# Mutating a minibinder against a calcineurin-like phosphoesterase

Target, a calcineurin-like phosphoesterase domain-containing protein from the Terrabacteria group (possibly one domain of it): MTQITVIQTADMHGRLNMQTADYLRQLKSEHDALLFDCGDALPHPNYLHMPGCRRAIEAMNAAGYDAMAMGNREFGWRSSTTAAKLAGLQFPVLSANLTARTSLPTPVKPWLLLQHGERVAGVFGISPDMAPIGSLVDRTSDLGFTDPICAAKQTLECLRKQCDLTIGLLHWGTAEEQENRLLPALQGLNLALMGHWHVQQGELSHVGAVTVSRVAYHGRQAAILRLQSDGRWHQELVDLP

Starting minibinder, 75 residues: GDSTATVTLRIERPSYILTLIIKMTTRGGRTTYDATLERIDHLDGDRRRVYTTRFDQDDDDGMPNLIRRLDRAIR

In silico complex, binder last:
């Protein structure tokens, strides 16, 4: 069985610089890995596009990310604001529960298929609800959100028909909501890469058959995840420079 | 160096004036937000109600709380 390696970051809050980006790119190359971020990588406040964020965009591109989850910080008030916040990213931003009146803003997609060697990985993202029904944002935005658990289940079902490996970039929920609601609903998911809920130290765990990986927030840590020949994942945690 | 950017929203209606100012300040790579939401209610003797808040780039609650207050102030 062909080995596959995935590298995970999460909740960097704009801390990725070129030194760390070069380290991640080298790590990605050395392991022939896919590289994903689990959301809230950009320094933007929720909802607004503020100047001074191009440095983080350039660093993420230099690192060579294959995709990231849309965290709450990637969400702009409207489609145009979201596009402006994400402008210049050279990889897709994933949210299976984001909806748009006309079309999703560039570069947002619900999911994607990645060919990596002889494997096809189906990757999707889940976001927190930034525009709850009835809220000001809901009433004034062309964007909205569907139920994250329903969207995740439907997307997983679709992807399992099309790929060898399913990966969720899940930026939603408290620890309790992730453990007791989201992850139990996603049986059949091969790898869950978590963001949104901040942990001090990364870990690899399981909820039923789902392998769950967490890394320390604020860009302190990355996880190197290797799929073994027996179908189990191994996690190596590395401190980021 | 320091840098500053400001976003201003102003809504004028016969019964009130609403002003939201959000000031972003970046120092040493860290960004903080200072926001002032002011409503002047013409139907209540020009009563002035002010909400202020300060939070930084790592605060997940600051902006959502501000938006909820704005929503309430508009209604």
């Amino acid at each position: 069985m062909t080995q596959i390696t995935v590298i995970q970051t999460a909740d960097m809050h704009g801390r990725l610089n070129m030194q760390t980006a070069d380290y991640l790119r080298q790590l990605k190359s050395e392991h022939d890995a896919l590289l994903f971020d689990c959301g809230d990588a950009l320094p933007h406040p929720n909802y607004l596009h503020m100047p001074g964020c191009r440095r983080a965009i350039e660093a993420m591109n230099a690192a060579g990310y294959d995709a990231m989850a849309m965290g709450n910080r990637e969400f702009g008030w409207r489609s145009s604001t979201t596009a402006a916040k994400l402008a210049g990213l050279q990889f897709p931003v994933l949210s299976a529960n984001l909806t748009a009146r006309t079309s999703l803003p560039t570069p947002v997609k619900p999911w994607l298929l990645l060919q990596h060697g002889e494997r096809v990985a189906g990757v999707f993202g889940i976001s927190p609800d930034m525009a709850p029904i009835g809220s000001l944002v809901d009433r004034t935005s062309d964007l909205g959100f569907t139920d994250p658990i329903c969207a995740a289940k439907q997307t997983l079902e679709c992807l399992r028909k099309q790929c060898d490996l399913t990966i969720g970039l899940l930026h939603w929920g408290t620890a309790e909501e992730q453990e007791n609601r989201l992850l139990p609903a996603l049986q059949g998911l091969n790898l869950a890469l978590m963001g949104h809920w901040h942990v001090q130290q990364g870990e690899l765990s399981h909820v039923g058959a789902v392998t769950v990986s967490r890394v320390a927030y604020h860009g302190r840590q990355a996880a190197i995840l290797r799929l073994q020949s027996d179908g189990r994942w191994h996690q190596e945690l590395v401190d980021l420079p | 160096g320091d840098s500053t950017a400001t976003v201003t929203l102003r809504i004028e209606r016969p019964s009130y004036i609403l002003t939201l100012i959000i000031k972003m300040t970046t120092r040493g790579g860290r960004t903080t937000y200072d926001a002032t939401l002011e409503r002047i209610d013409h139907l209540d003797g020009d009563r002035r109600r002010v909400y202020t808040t300060r939070f930084d780039q790592d605060d997940d609650d600051g902006m959502p709380n501000l938006i909820r207050r704005l929503d309430r102030a508009i209604r």

The site combined a largely hydrophobic target loop, from His44 to Pro51, with Trp77, Leu136 and a polar patch formed by His13, Arg15, Arg73 and His218. The binder approached it with strands, a helix and an acidic loop. All structures and binding effects were predicted by evaluating modelled interfaces, and none was measured.

The starting design served as the first reference, the best design so far, on which each variant was built.

## 1. A5R/I22Y/Q57E/I67L

The A5R/I22Y/Q57E/I67L combination amounted to a large downgrade in predicted binding. Binder Arg5 only grazed target Pro51, where alanine had packed, and Glu57 lost the glutamine's hydrogen bond to the target His13 backbone. Binder Tyr22 packed against target Leu48, while helix residue Leu67 kept contact with target Tyr47 and Trp77. No single mutation could be blamed.

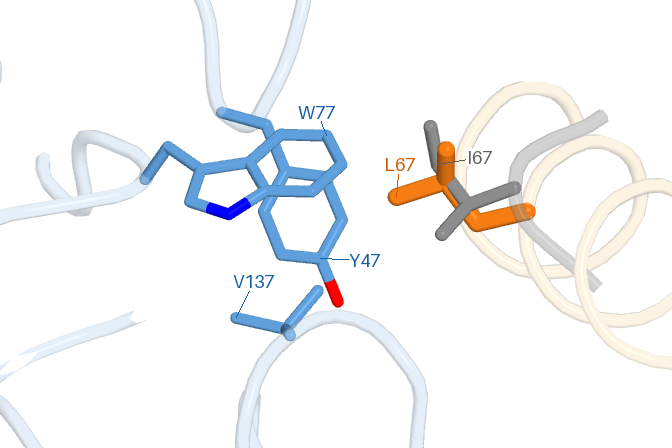
I67L beside target Tyr47, Trp77 and Val137, with the old side chain gray, the new one orange and target residues blue. Dashes in these pictures mark polar contacts in a single prediction; the text counts only contacts that most of the models share.

## 2. R30Y

For R30Y, predicted binding held about steady. Binder Arg30, on the third strand, had lain near the like-charged target Arg15, which tyrosine scarcely reached. Any relief of repulsion may have been offset by the loss of binder Arg75's hydrogen bond to the target Gly134 backbone. The reference stood.

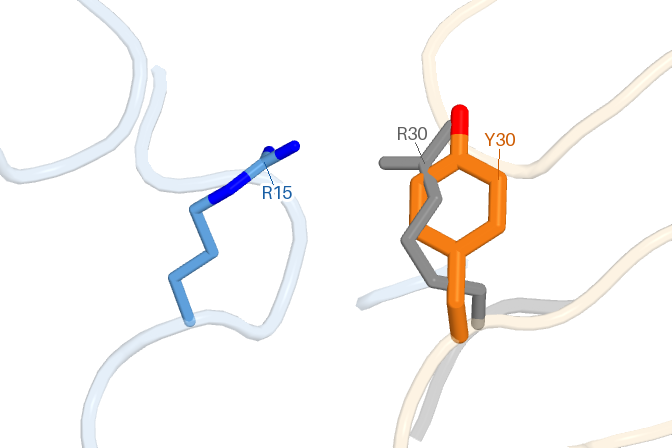
R30Y beside target Arg15.

## 3. I22Y/R30Y/D58T/D71Y

Together, I22Y/R30Y/D58T/D71Y sharply decreased the binder's predicted affinity, and no reliable binding mode emerged. Binder Asp58 had formed a salt bridge with target Arg15, and Asp71 with target Arg139. Removing both carboxylates was a plausible cause, although the bulk of binder Tyr22 could also have contributed.

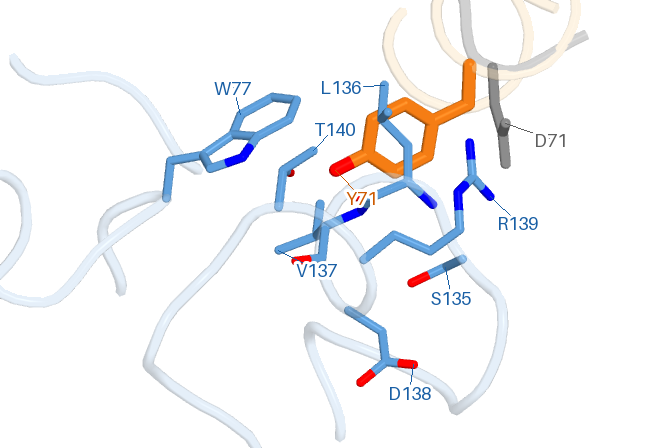
D71Y, laid onto the earlier pose, near target Trp77, Leu136 and Arg139.

## 4. D59L/D60I/D71E/I74D

The binder bearing D59L/D60I/D71E/I74D fell far below the reference in predicted binding and could not be placed with confidence. Hydrophobic residues replaced loop aspartates near target Arg73, where binder Asp60 had made a salt bridge. In the binder's helix, Asp71 was lengthened and Ile74 gave way to a charge, both beside target Leu136. Either mismatch could have mattered.

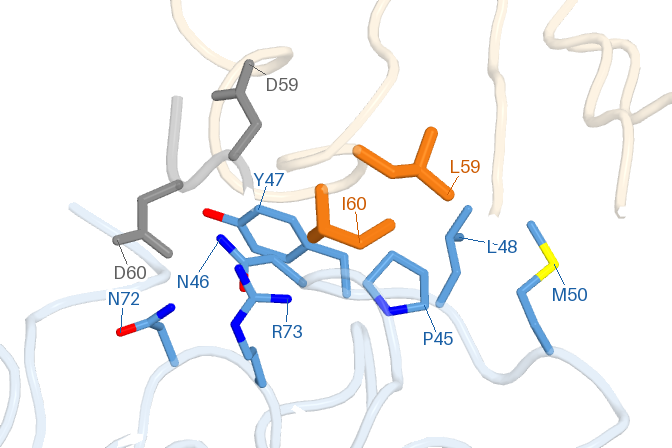
D60I and D59L, laid onto the earlier pose, near target Asn46, Tyr47 and Arg73.

## 5. I21T/M24R/L43A/M63D

I21T/M24R/L43A/M63D seemed to hurt predicted binding. Binder Met63 had rested on target Pro45, Asn46 and Leu48, a mostly nonpolar surface ill suited to aspartate, which made no lasting contact. Binder Arg24 kept target Met50 and hydrogen-bonded to the Pro51 backbone, while positions 21 and 43 stayed out of contact. The binder shifted, gaining strand contacts with target Leu48 and Trp77 but losing its Asp60 salt bridge.

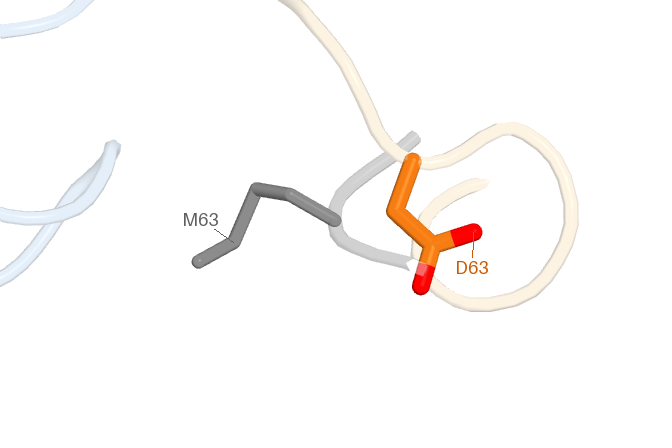
M63D, with the old binder laid onto the new pose and no target residue close enough to draw.

## 6. V7A/R30I/D58R/R75K

Given V7A/R30I/D58R/R75K, the binder was expected to bind far worse, and its position became uncertain. Binder Asp58 had paired with target Arg15 and hydrogen-bonded to His13 and His218, so an arginine there would probably have been repelled. Binder Val7's packing on target Met50 and Arg75's bond to target Gly134 were also at stake.

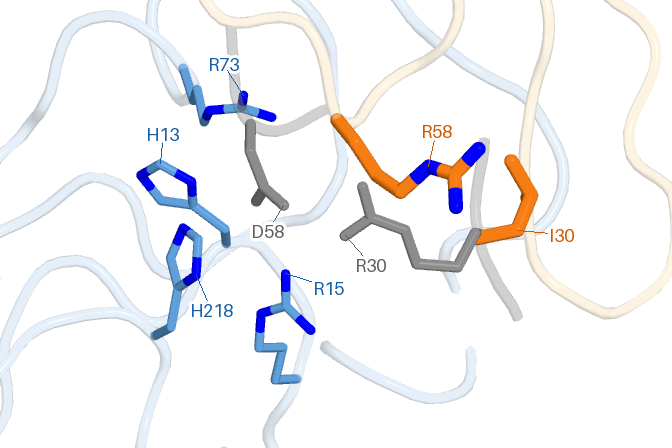
D58R and R30I near target His13, Arg15, Arg73 and His218.

## 7. I22A

I22A represented a large upgrade in predicted binding and became the reference. On the binder's second strand, isoleucine and alanine alike only brushed target Leu48 and Met50. The gains lay next door, where binder Leu9 now packed on target Leu48 and Trp77, and Ile11 on Trp77, although binder Met63 and Ile74 lost some packing. The smaller side chain probably let the sheet settle against the target, consistent with the poor showing of both Tyr22 variants.

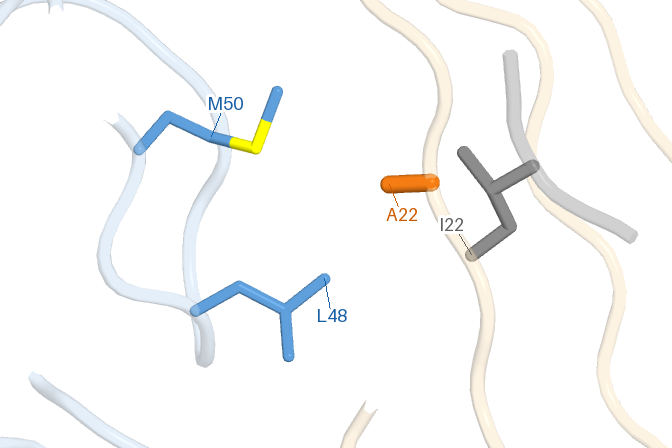
I22A beside target Leu48 and Met50.

## 8. L9M

For L9M, computed binding was essentially unchanged. Methionine on the binder's first strand covered target Leu48 and Trp77 as leucine had, suggesting that either flexible hydrophobic side chain would serve. Leucine was retained.

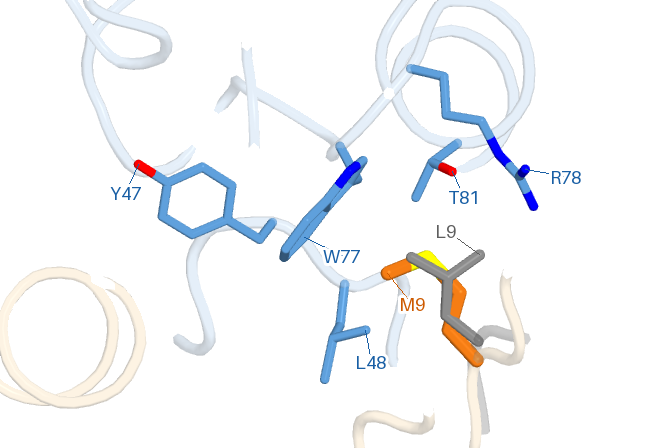
L9M among target Tyr47, Leu48 and Trp77.

## 9. L18V

Within the binder, L18V greatly decreased predicted affinity. Leu18, on the second strand, had spanned target Trp77 and Leu136, whereas the shorter valine held neither. Binder Leu9 and Ile11 also lost the packing gained with I22A, suggesting that leucine's reach anchored this part of the sheet.

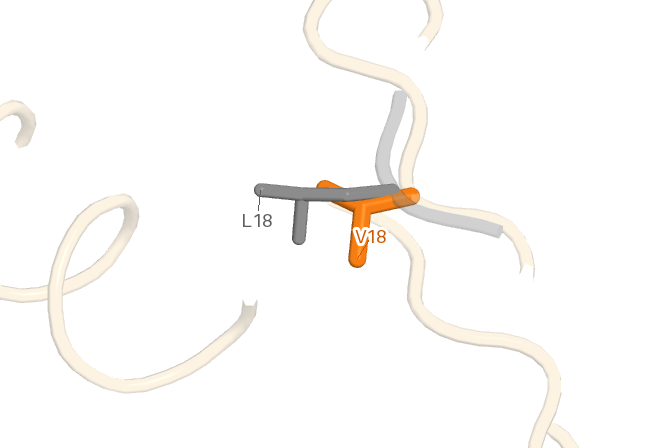
L18V, with the old binder laid onto the new pose and no target residue close enough to draw.

## 10. R13L

The binder bearing R13L underperformed the reference in predicted binding. Arg13, on its first strand, had donated a hydrogen bond to the backbone of target Thr140. Leucine could not do so, and binder Ile11 also lost its packing on Thr140. A greasy side chain apparently suited this polar edge poorly.

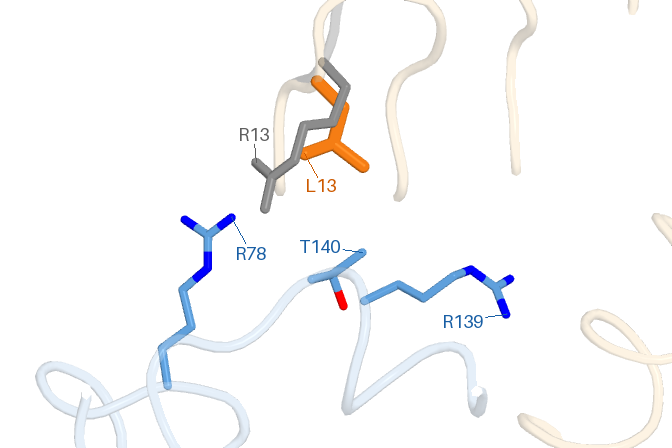
R13L near target Arg78, Arg139 and Thr140.

## 11. M24Q/L37I/D60F/M63R

M24Q/L37I/D60F/M63R appeared to weaken modelled binding. Binder Phe60 traded the salt bridge to target Arg73 for packing on Asn46 and Tyr47, while binder Arg63 gave up methionine's hold on target Pro45 and Tyr47. Binder Gln24 and Ile37 kept their predecessors' contacts. The pose moved, and binder Leu18 left target Leu136. A charge at position 63 again accompanied a loss, though it was never tested alone.

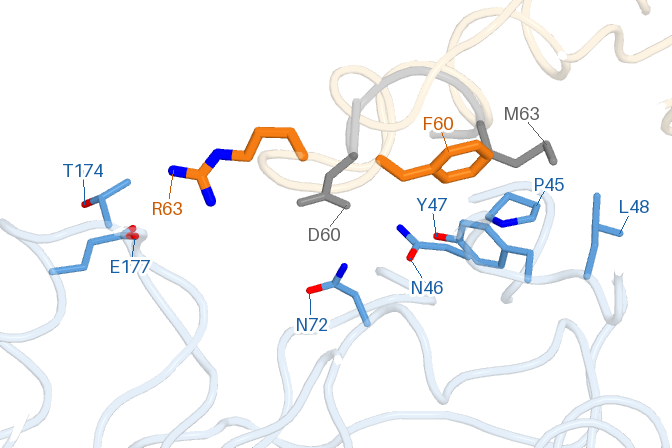
D60F and M63R near target Pro45, Asn46, Tyr47 and Leu48.

## 12. F55L

With F55L, the binder was predicted to bind far worse. Phe55, on its fourth strand, had packed against target His44, which leucine hardly touched. Binder Asp58 also lost its hydrogen bond to target His13. The broad aromatic ring may have both covered the target loop and steadied the binder's nearby acidic loop.

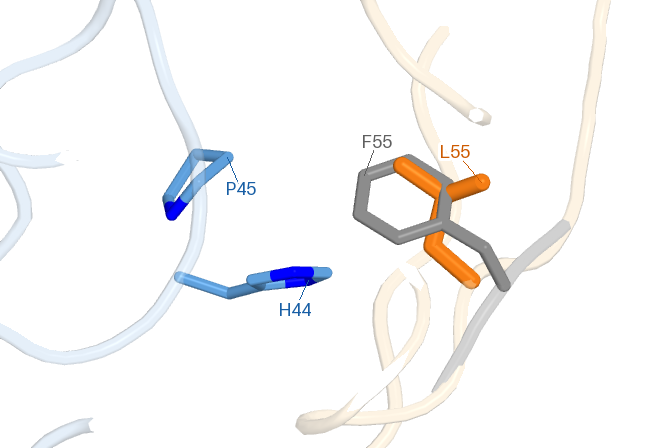
F55L beside target His44 and Pro45.

## 13. R13K/T32I/G62A/P64T

R13K/T32I/G62A/P64T was an upgrade in predicted binding, and all four mutations entered the reference. Their own contacts did not explain the gain. Binder Lys13 stayed charged but lost the bond to target Thr140, Thr64 touched target Tyr47 more lightly than proline had, and Ile32 and Ala62 made no stable contact.

Elsewhere, binder Ala22 took over from Leu9 on target Leu48. Binder Met24 packed on target His44, and Tyr33 switched from packing on that histidine to hydrogen-bonding with it. A subtle reseating might have been responsible.

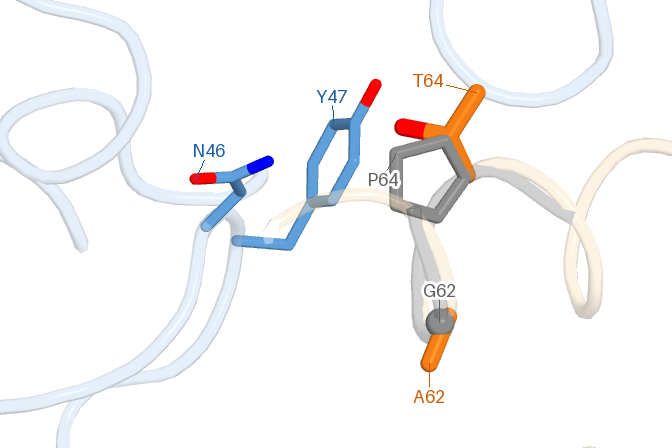
P64T and G62A near target Asn46 and Tyr47.

## 14. Y33H

For Y33H, predicted binding was lower. Histidine on the binder's third strand packed on target His44 and Pro45 but lacked tyrosine's hydrogen bond to His44. Neighbouring contacts rearranged, with binder Met24 losing target His44 and Pro51. Tyrosine's longer reach and hydroxyl probably fitted this loop better.

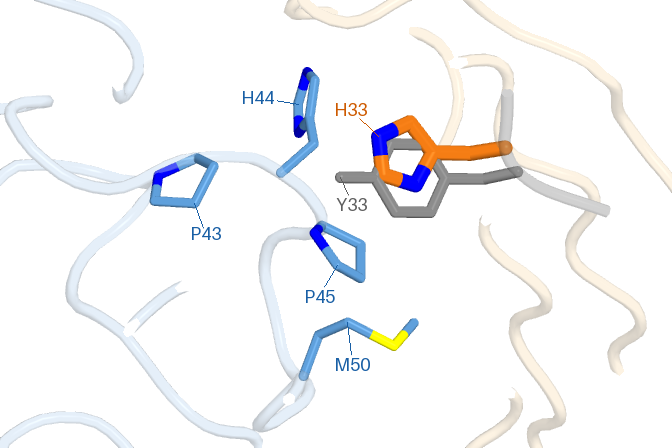
Y33H near target Pro43, His44, Pro45 and Met50.

## 15. A5V/L20A/M24I/M63Y

The A5V/L20A/M24I/M63Y change steeply reduced computed affinity and left no trustworthy pose. Binder Leu20 had bridged target Leu48 and Trp77, a span probably beyond alanine. The other mutations put branched or bulkier side chains against the target loop between His44 and Pro51. Lost packing and crowding were both possible causes.

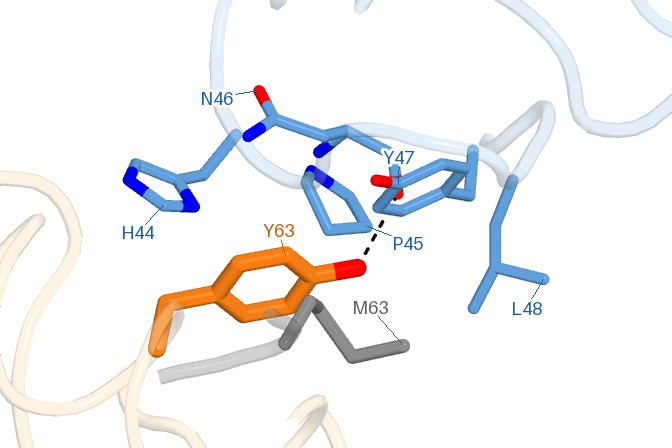
M63Y beside the target loop from His44 to Leu48.

## 16. V7W/I11V/Y33T/F55R

The binder bearing V7W/I11V/Y33T/F55R trailed the reference by a wide margin in predicted binding. Binder Trp7 reached target Leu48 and Thr81 instead of Met50, and Val11 kept target Thr140 but lost Trp77. Binder Thr33 and Arg55 lost the aromatic residues' hold on target His44 and Pro45, while Leu18 and Leu20 also shed packing. The result agreed with the earlier single mutations at positions 33 and 55.

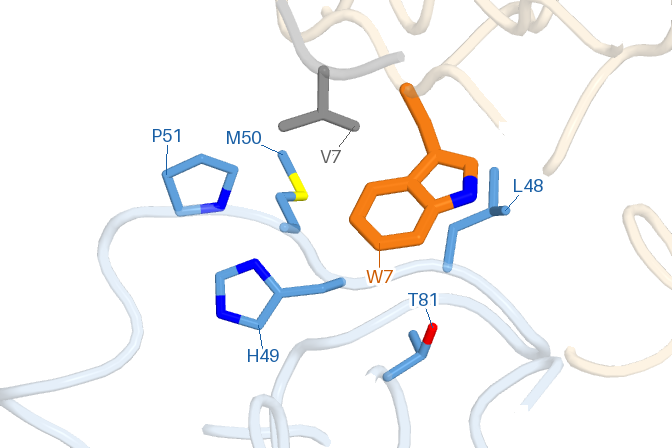
V7W near target Leu48, Met50, Pro51 and Thr81.

## 17. Y16F

Y16F seemed not to matter for predicted binding. Phenylalanine on the binder's second strand packed on target Thr140, which tyrosine had only skimmed, while binder Ala22 lost its packing on target Leu48. The hydroxyl appeared dispensable, but the reference was kept.

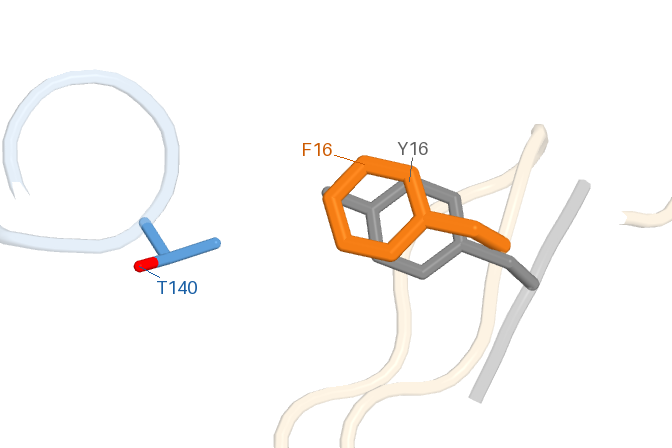
Y16F beside target Thr140.

## What the target favored

The best design was variant 13, carrying R13K/I22A/T32I/G62A/P64T. Its modelled interface was confident, and its predicted binding far exceeded that of the start.

Final sequence: GDSTATVTLRIEKPSYILTLIAKMTTRGGRTIYDATLERIDHLDGDRRRVYTTRFDQDDDDAMTNLIRRLDRAIR

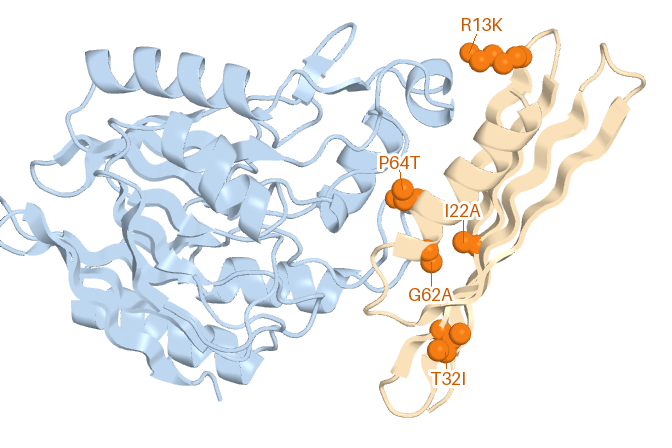
The final complex, with the target pale blue, the binder pale orange and side chains that differ from the start as orange spheres.

The predictions favored a close-fitting hydrophobic sheet over target Leu48, Trp77 and Leu136. On the binder, this meant a small residue at position 22, leucine at 18, and leucine or methionine at 9, supported by Ile11 and Leu20. Against target His44 and Pro45, they preferred binder Phe55 and the hydrogen-bonding Tyr33. Binder position 13 fared well with arginine or lysine, while 16 and 30 tolerated the substitutions tested singly.

The evidence was less direct for positions changed only in combination. It favored keeping binder Asp58, Asp60 and Asp71 opposite target Arg15, Arg73 and Arg139, respectively, and binder Met63 against target Tyr47 and Leu48. Overall, the predictions argued against bulk at binder position 22, smaller side chains at 18, 33 or 55, a charge at 63, and loss of the carboxylates facing the target's arginines.